Scientist: The target is the bacterial [ribosomal protein bS18]-alanine N-acetyltransferase.

Target sequence: MKIEICKMQIKDLQKVLDIEKELFSEPWSAKMFVEKIINHESYVLQKSDEQEIIGYICGWKINDEFEITNLGIRKQFQRQGFGKILVEHLIKKVKNENCKIFFLEVRENNFAAQKLYEKLGFKVIGIREEYYNNPKENAVVMRLRLTENDSIYD

Starting minibinder sequence: QSPREIAEKNKKRIEETLDKLFKEFEPTEEELKEIAKRLSEEFKGVEFEEQYEIGKKIAEKYEKERQ

This is the structural model for those sequences.
Amino acid sequence: MKIEICKMQIKDLQKVLDIEKELFSEPWSAKMFVEKIINHESYVLQKSDEQEIIGYICGWKINDEFEITNLGIRKQFQRQGFGKILVEHLIKKVKNENCKIFFLEVRENNFAAQKLYEKLGFKVIGIREEYYNNPKENAVVMRLRLTENDSIYD
Amino acid sequence: QSPREIAEKNKKRIEETLDKLFKEFEPTEEELKEIAKRLSEEFKGVEFEEQYEIGKKIAEKYEKERQ
Repeated sequence: MKIEICKMQIKDLQKVLDIEKELFSEPWSAKMFVEKIINHESYVLQKSDEQEIIGYICGWKINDEFEITNLGIRKQFQRQGFGKILVEHLIKKVKNENCKIFFLEVRENNFAAQKLYEKLGFKVIGIREEYYNNPKENAVVMRLRLTENDSIYD
Repeated sequence: QSPREIAEKNKKRIEETLDKLFKEFEPTEEELKEIAKRLSEEFKGVEFEEQYEIGKKIAEKYEKERQ
């Protein structure tokens, strides 16, 4: 299976929205993804031959920091390292734009995502109480601070 | 496939894409133009002006349905 990462395009949007609705109880709207496509960072991971979308990642720069806002991997492709591939790609692309701090929020009970981010060097820096709904749940705020010795992102 | 066949196929794909998209949200004028620009880069054979007009027509369709 050959895979590739591409900038998210308008033509990808319906498939991305389908995945988003499958994965999250509070899915982003089409308008929110369009804004990331037009103005910020958004990528898809897809099979090269079939152009089937495996997953996607979005984020944006806030001053000298970068927030990862979305990471979605289609259920049948989960736990195969694809989330790591997307996050590493985004960080590598963005670090050359004078951003060395990355942050995100994740549901407190989403232990799989937290473990993924910890393996990538993110650390918990705080909790936002009752940040999520359906169900109501705290968010864990995680931050990655790149150093000159983080060769996995070179 | 001939250039004409490719353009006609891509026009249908653009119409389907925009139909699903604008059912979900009402675009601003700026969004219509930017989406048309990107679709002209994503699909061969349909120029910016035609994509903009397609998008405008579809957006107006859904605006009326919401009333």

All the structures and binding effects here are computed, not measured.

Assuming the L39I variant of the binder were built, would it beat the starting design at binding the target?

Colleague: Probably not; it is predicted to fall short. L39, in the binder's second helix, rests against target I10, and with isoleucine there the binder cannot be placed reliably. Both side chains are hydrophobic and equal in size, so leucine's shape may be what matters.

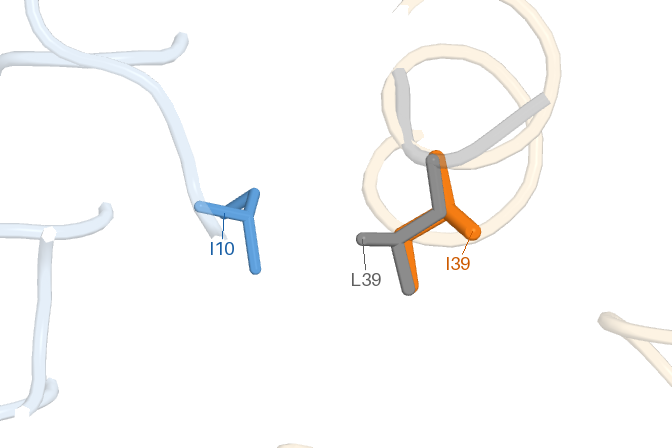
L39I beside target I10, with the old side chain gray, the new one orange and target residues blue. Dashes in these pictures mark polar contacts in a single prediction; the text counts only contacts that most of the models share.

Scientist: Would E42Y tighten or loosen the grip on the target?

Colleague: Loosen it greatly, by the prediction. Binder E42, also in helix 2, lies against target Q9 and I10 and hydrogen-bonds to the backbone of I10 and K11. The tyrosine variant has no dependable bound arrangement. A carboxylate suits exposed backbone NH groups, and a bulky ring probably cannot take its place.

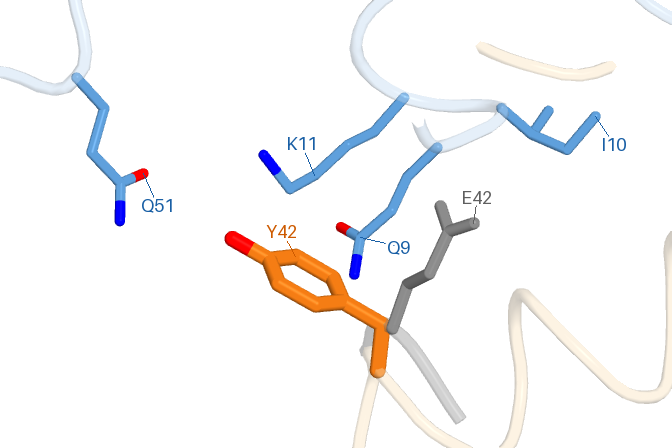
E42Y with target Q9, I10, K11 and Q51.

Scientist: Can you tell me whether R38M improves the affinity of this binder?

Colleague: No, predicted affinity drops. From helix 2, R38 leans on target I37 and I38 and hydrogen-bonds to their backbone. Methionine is long and flexible too, but cannot donate those bonds, which may be why the variant's placement is uncertain.

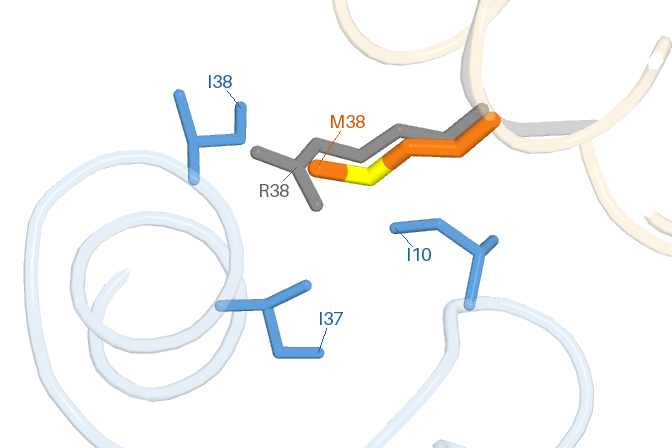
R38M with target I10, I37 and I38.

Scientist: What would you expect R38Y to do to the strength of binding?

Colleague: I'd expect it to weaken it sharply. No clear binding mode emerges. Tyrosine can donate a hydrogen bond, but its rigid ring presumably cannot follow arginine's path to the backbone of target I37 and I38.

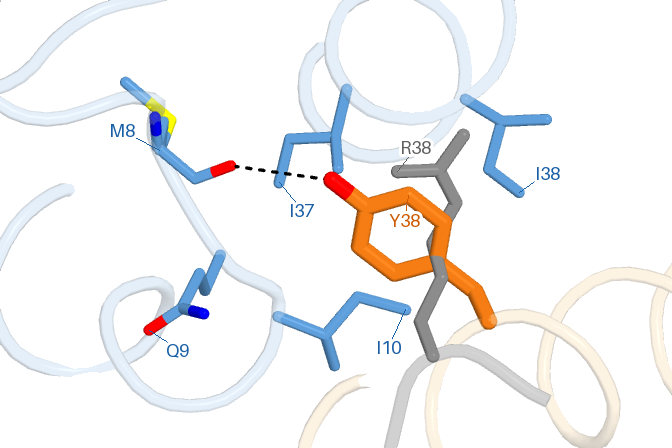
R38Y with target M8, Q9, I10, I37 and I38.

Scientist: If R38S went into the binder, would the complex be more or less stable?

Colleague: Much less stable in the prediction, again with no trustworthy placement. Serine is probably too short either to cover the target's isoleucines or to reach their backbone.

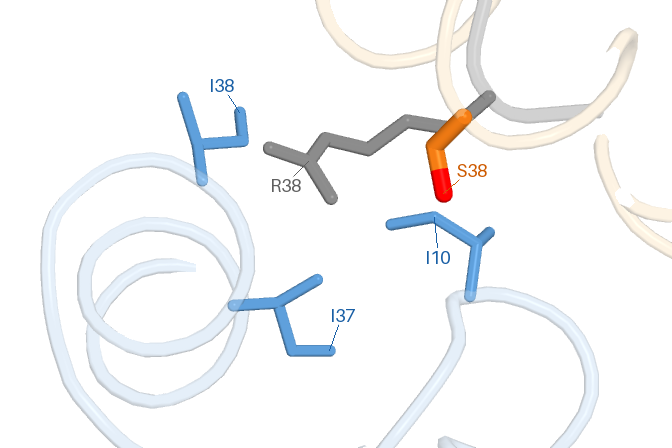
R38S with target I10, I37 and I38.

Scientist: Would the binder bind better or worse after E24A?

Colleague: Neither; it is predicted to be similar. E24, in helix 1, forms a salt bridge with target K21, whereas alanine only grazes target A30. Binder I35 also gains contact with target V34, while binder R38 stops resting on target I37. The salt bridge seems dispensable, but the change is not kept.

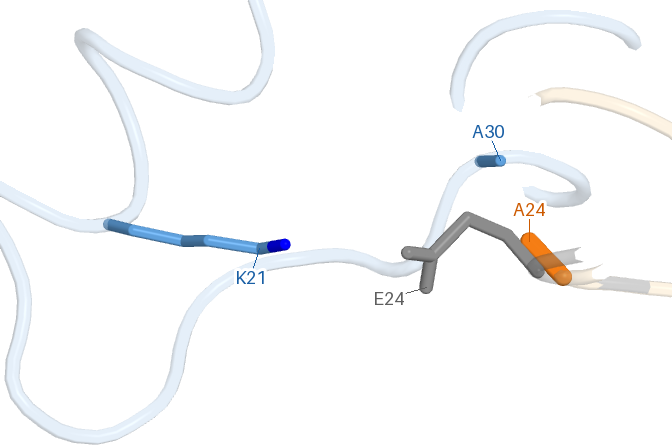
E24A with target K21 and A30.

Scientist: Assuming the I35V variant were built, would it beat the running best?

Colleague: Probably not; its predicted binding is weaker. Either residue at this helix 2 position touches target I10, but with valine, binder L21 loses its packing against target L13, and binder R38 against target I37. Removing a methyl group may slightly alter how the helices sit.

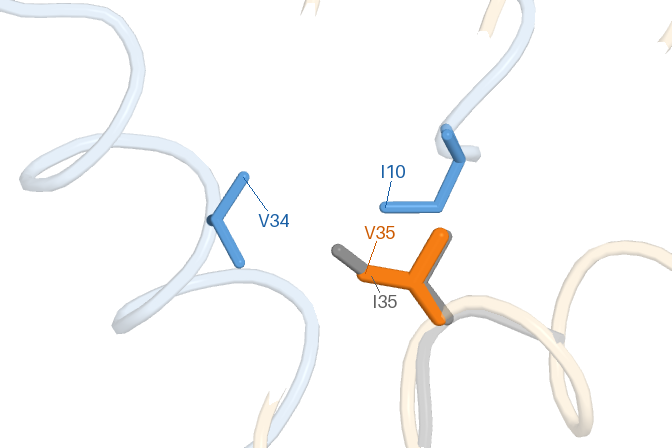
I35V with target I10 and V34.

Scientist: Would E42L tighten or loosen the grip?

Colleague: It is predicted to loosen it a great deal, leaving the binder's position unresolved. Leucine might suit target I10, but its side chain cannot accept the backbone hydrogen bonds that glutamate does. Hydrophobic contact alone looks insufficient here.

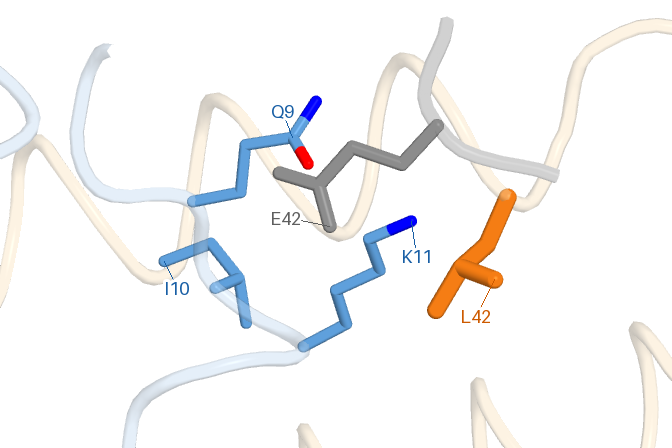
E42L laid onto the earlier design's pose, with target Q9, I10 and K11.

Scientist: Does K20S improve affinity for the target?

Colleague: No, predicted affinity is steady. K20, in helix 1, lies against target Q14, and serine hydrogen-bonds to that residue instead. Binder R38 also loses its packing with target I37. The trade appears about even, so K20 stays.

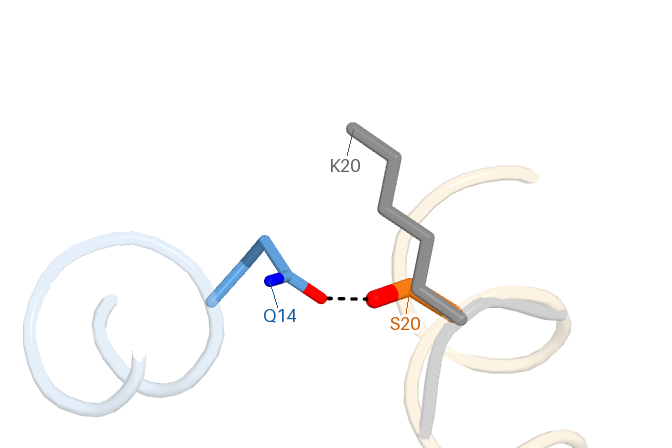
K20S with target Q14.

Scientist: What would you expect F25D to do to binding, if anything?

Colleague: Weaken it severely, according to the prediction. F25, in the loop after the binder's first helix, nestles against target A30, K31 and V34. With aspartate, no convincing complex emerges. A small charged group probably cannot cover this largely nonpolar patch, even with a lysine nearby.

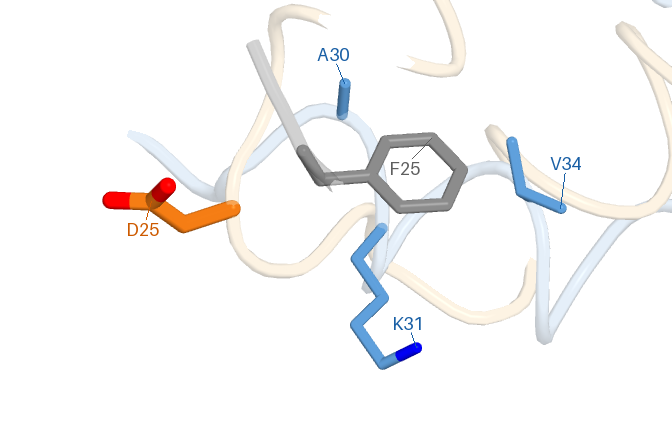
F25D laid onto the earlier design's pose, with target A30, K31 and V34.

Scientist: If E42K went in, would the complex be more or less stable?

Colleague: Far less stable, as modelled, and its geometry is uncertain. Lysine cannot accept hydrogen bonds from the backbone of target I10 and K11, and it brings positive charge near K11. Since uncharged tyrosine and leucine also fare badly, losing the carboxylate is the likelier shared cause.

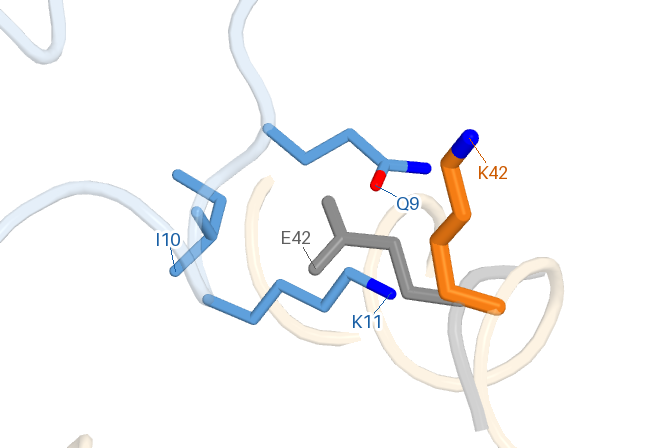
E42K laid onto the earlier design's pose, with target Q9, I10 and K11.

Scientist: Would the binder bind better or worse after E31D?

Colleague: Worse, the prediction suggests. E31, in helix 2, forms a salt bridge with target K31. Aspartate keeps it, and binder I35 gains contact with target V34, so the contacts don't explain the drop. Possibly the shorter side chain makes the bridge with poorer geometry.

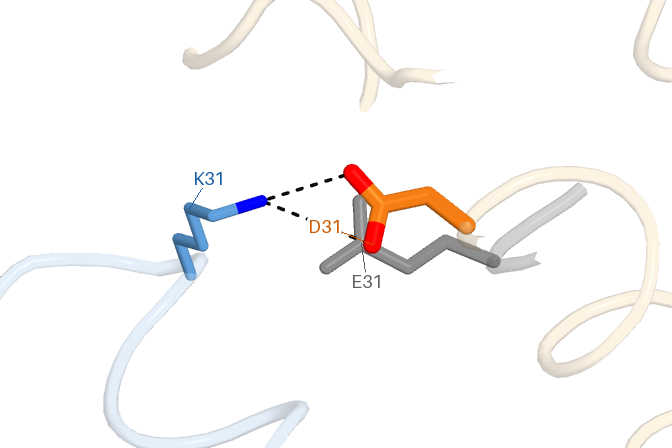
E31D with target K31.

Scientist: Assuming the binder were built with Q51T, would it beat the running best?

Colleague: Most likely, yes; predicted binding improves, and this becomes the running best. Position 51 is in helix 3, where neither residue keeps a consistent contact with the target. Binder I35 gains packing against target V34, but that also happens with E24A and E31D without any improvement. The effect may be indirect, and the contacts leave it unexplained.

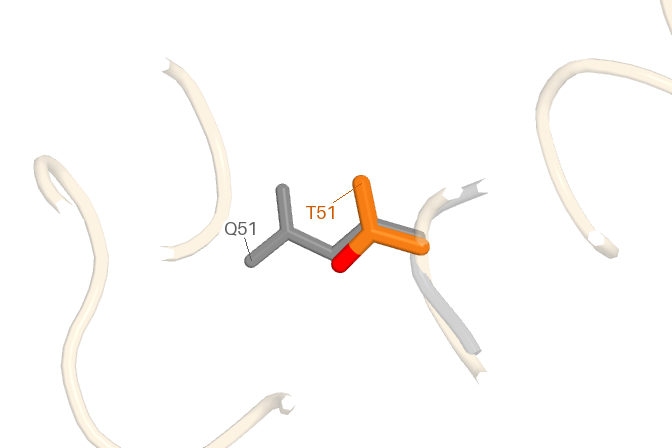
Q51T in the binder, with no target residue close enough to draw.

Scientist: With Q51T carried forward, would E31Q tighten or loosen the grip?

Colleague: Loosen it, by the prediction. The salt bridge to target K31 gives way to a glancing touch. Glutamine has glutamate's length without its charge, and aspartate the charge without the length, so this position seems to need both.

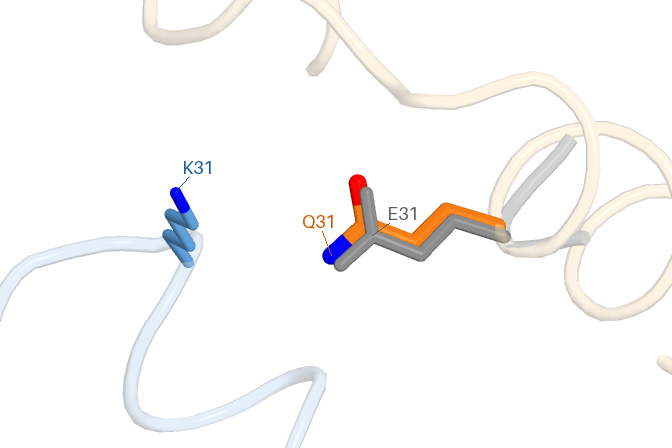
E31Q with target K31.

Scientist: Can you tell me whether T17I improves affinity?

Colleague: Yes, predicted affinity improves, and T17I joins Q51T in the running best. Before this step, T17 in helix 1 only brushes target I10. Isoleucine settles against target K11, though binder E24 loses a contact with target A30. Lysine has a long hydrocarbon stem, which plausibly suits a larger, nonpolar neighbour.

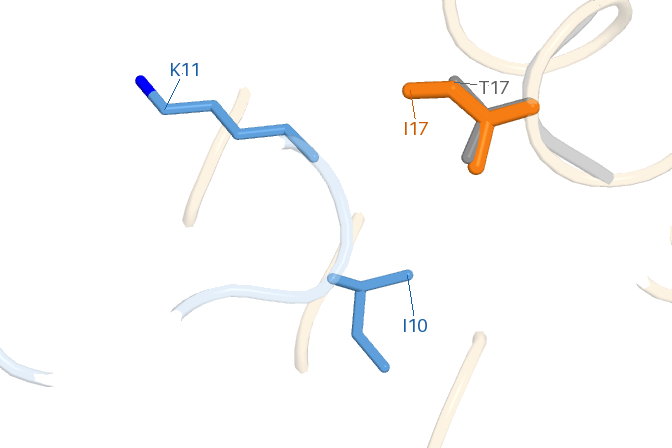
T17I with target I10 and K11.

Scientist: What would you expect E34Q to do to the strength of binding?

Colleague: Probably nothing; the predictions are about level, so E34 stays. Both side chains reach from helix 2 to lie against target I38, a contact that apparently needs no charge.

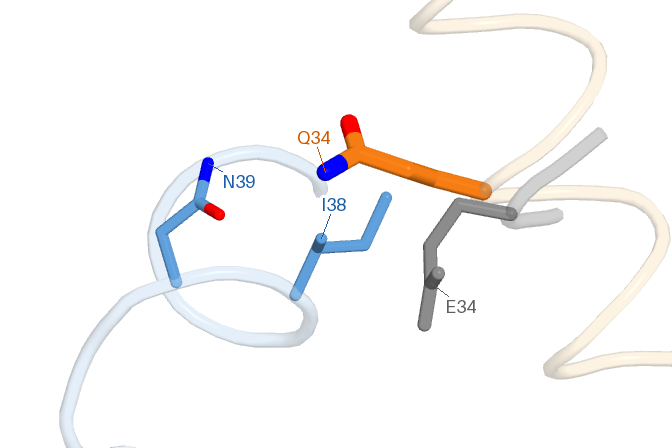
E34Q with target I38 and N39.

Scientist: If E29D went into the binder, would the complex be more or less stable?

Colleague: About equally stable, as computed. Neither acid at this helix 2 position makes lasting contact with the target, and the charge is unchanged. The change is not carried forward.

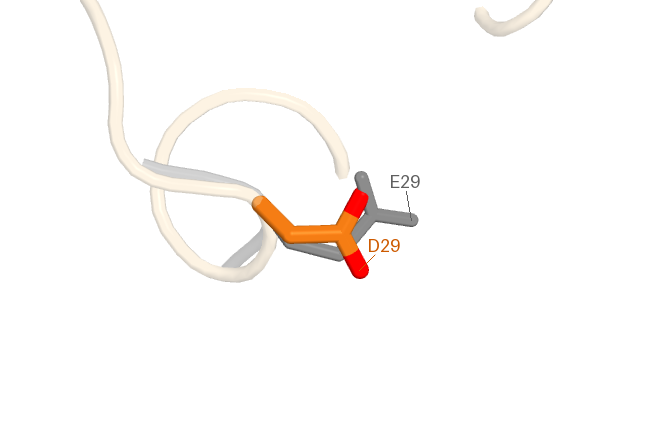
E29D in the binder, with no target residue close enough to draw.

Scientist: Would the binder bind better or worse after R38N?

Colleague: Worse, in the prediction. In the running best, R38 touches target I10, I37 and I38 and hydrogen-bonds to the backbone of I37 and I38. Asparagine still touches I10, but bonds to target Q9 and the I10 backbone instead. Meanwhile binder E42 loses its packing against target I10 and its bonds to the I10 and K11 backbone. The new bonds seem to come at E42's expense while leaving arginine's role unfilled.

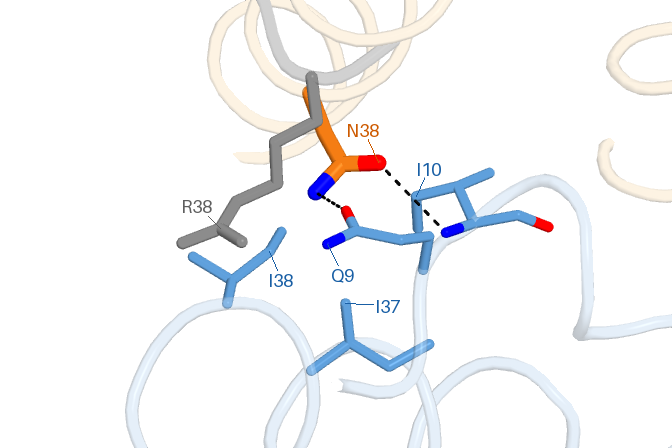
R38N with target Q9, I10, I37 and I38.

Scientist: Which design is best overall?

Colleague: The one carrying T17I/Q51T. It is predicted to bind far better than the starting design, and its interface is modelled with confidence.

Final sequence: QSPREIAEKNKKRIEEILDKLFKEFEPTEEELKEIAKRLSEEFKGVEFEETYEIGKKIAEKYEKERQ

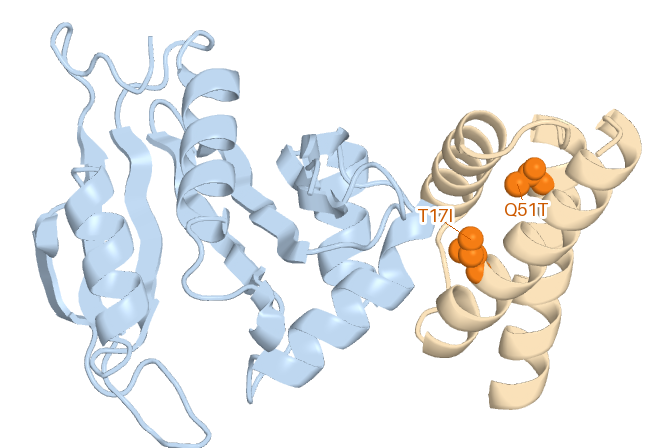
The whole final complex, with the target pale blue, the binder pale orange and the T17I/Q51T side chains as orange spheres.

Scientist: So what does this target want from a binder?

Colleague: The predictions favor side chains that reach its backbone: arginine at binder position 38 for target I37 and I38, and glutamate at 42 for target I10 and K11. Every replacement tried at either position lowers predicted binding. They also favor glutamate at 31, with the charge and reach to pair with target K31.

Around these, they favor well-fitted hydrophobic residues: binder F25 against target K31 and V34, L39 against target I10, I35 against target V34, and I17 against target K11. Threonine at binder position 51 is preferred too, for no evident reason in the contacts. Binder positions 20, 24, 29 and 34 tolerate the changes tried.

By these predictions, the things to avoid are giving up the backbone hydrogen bonds, shortening or neutralizing binder E31, and replacing F25 with a small acid. Even changes as mild as L39I and I35V are expected to cost affinity.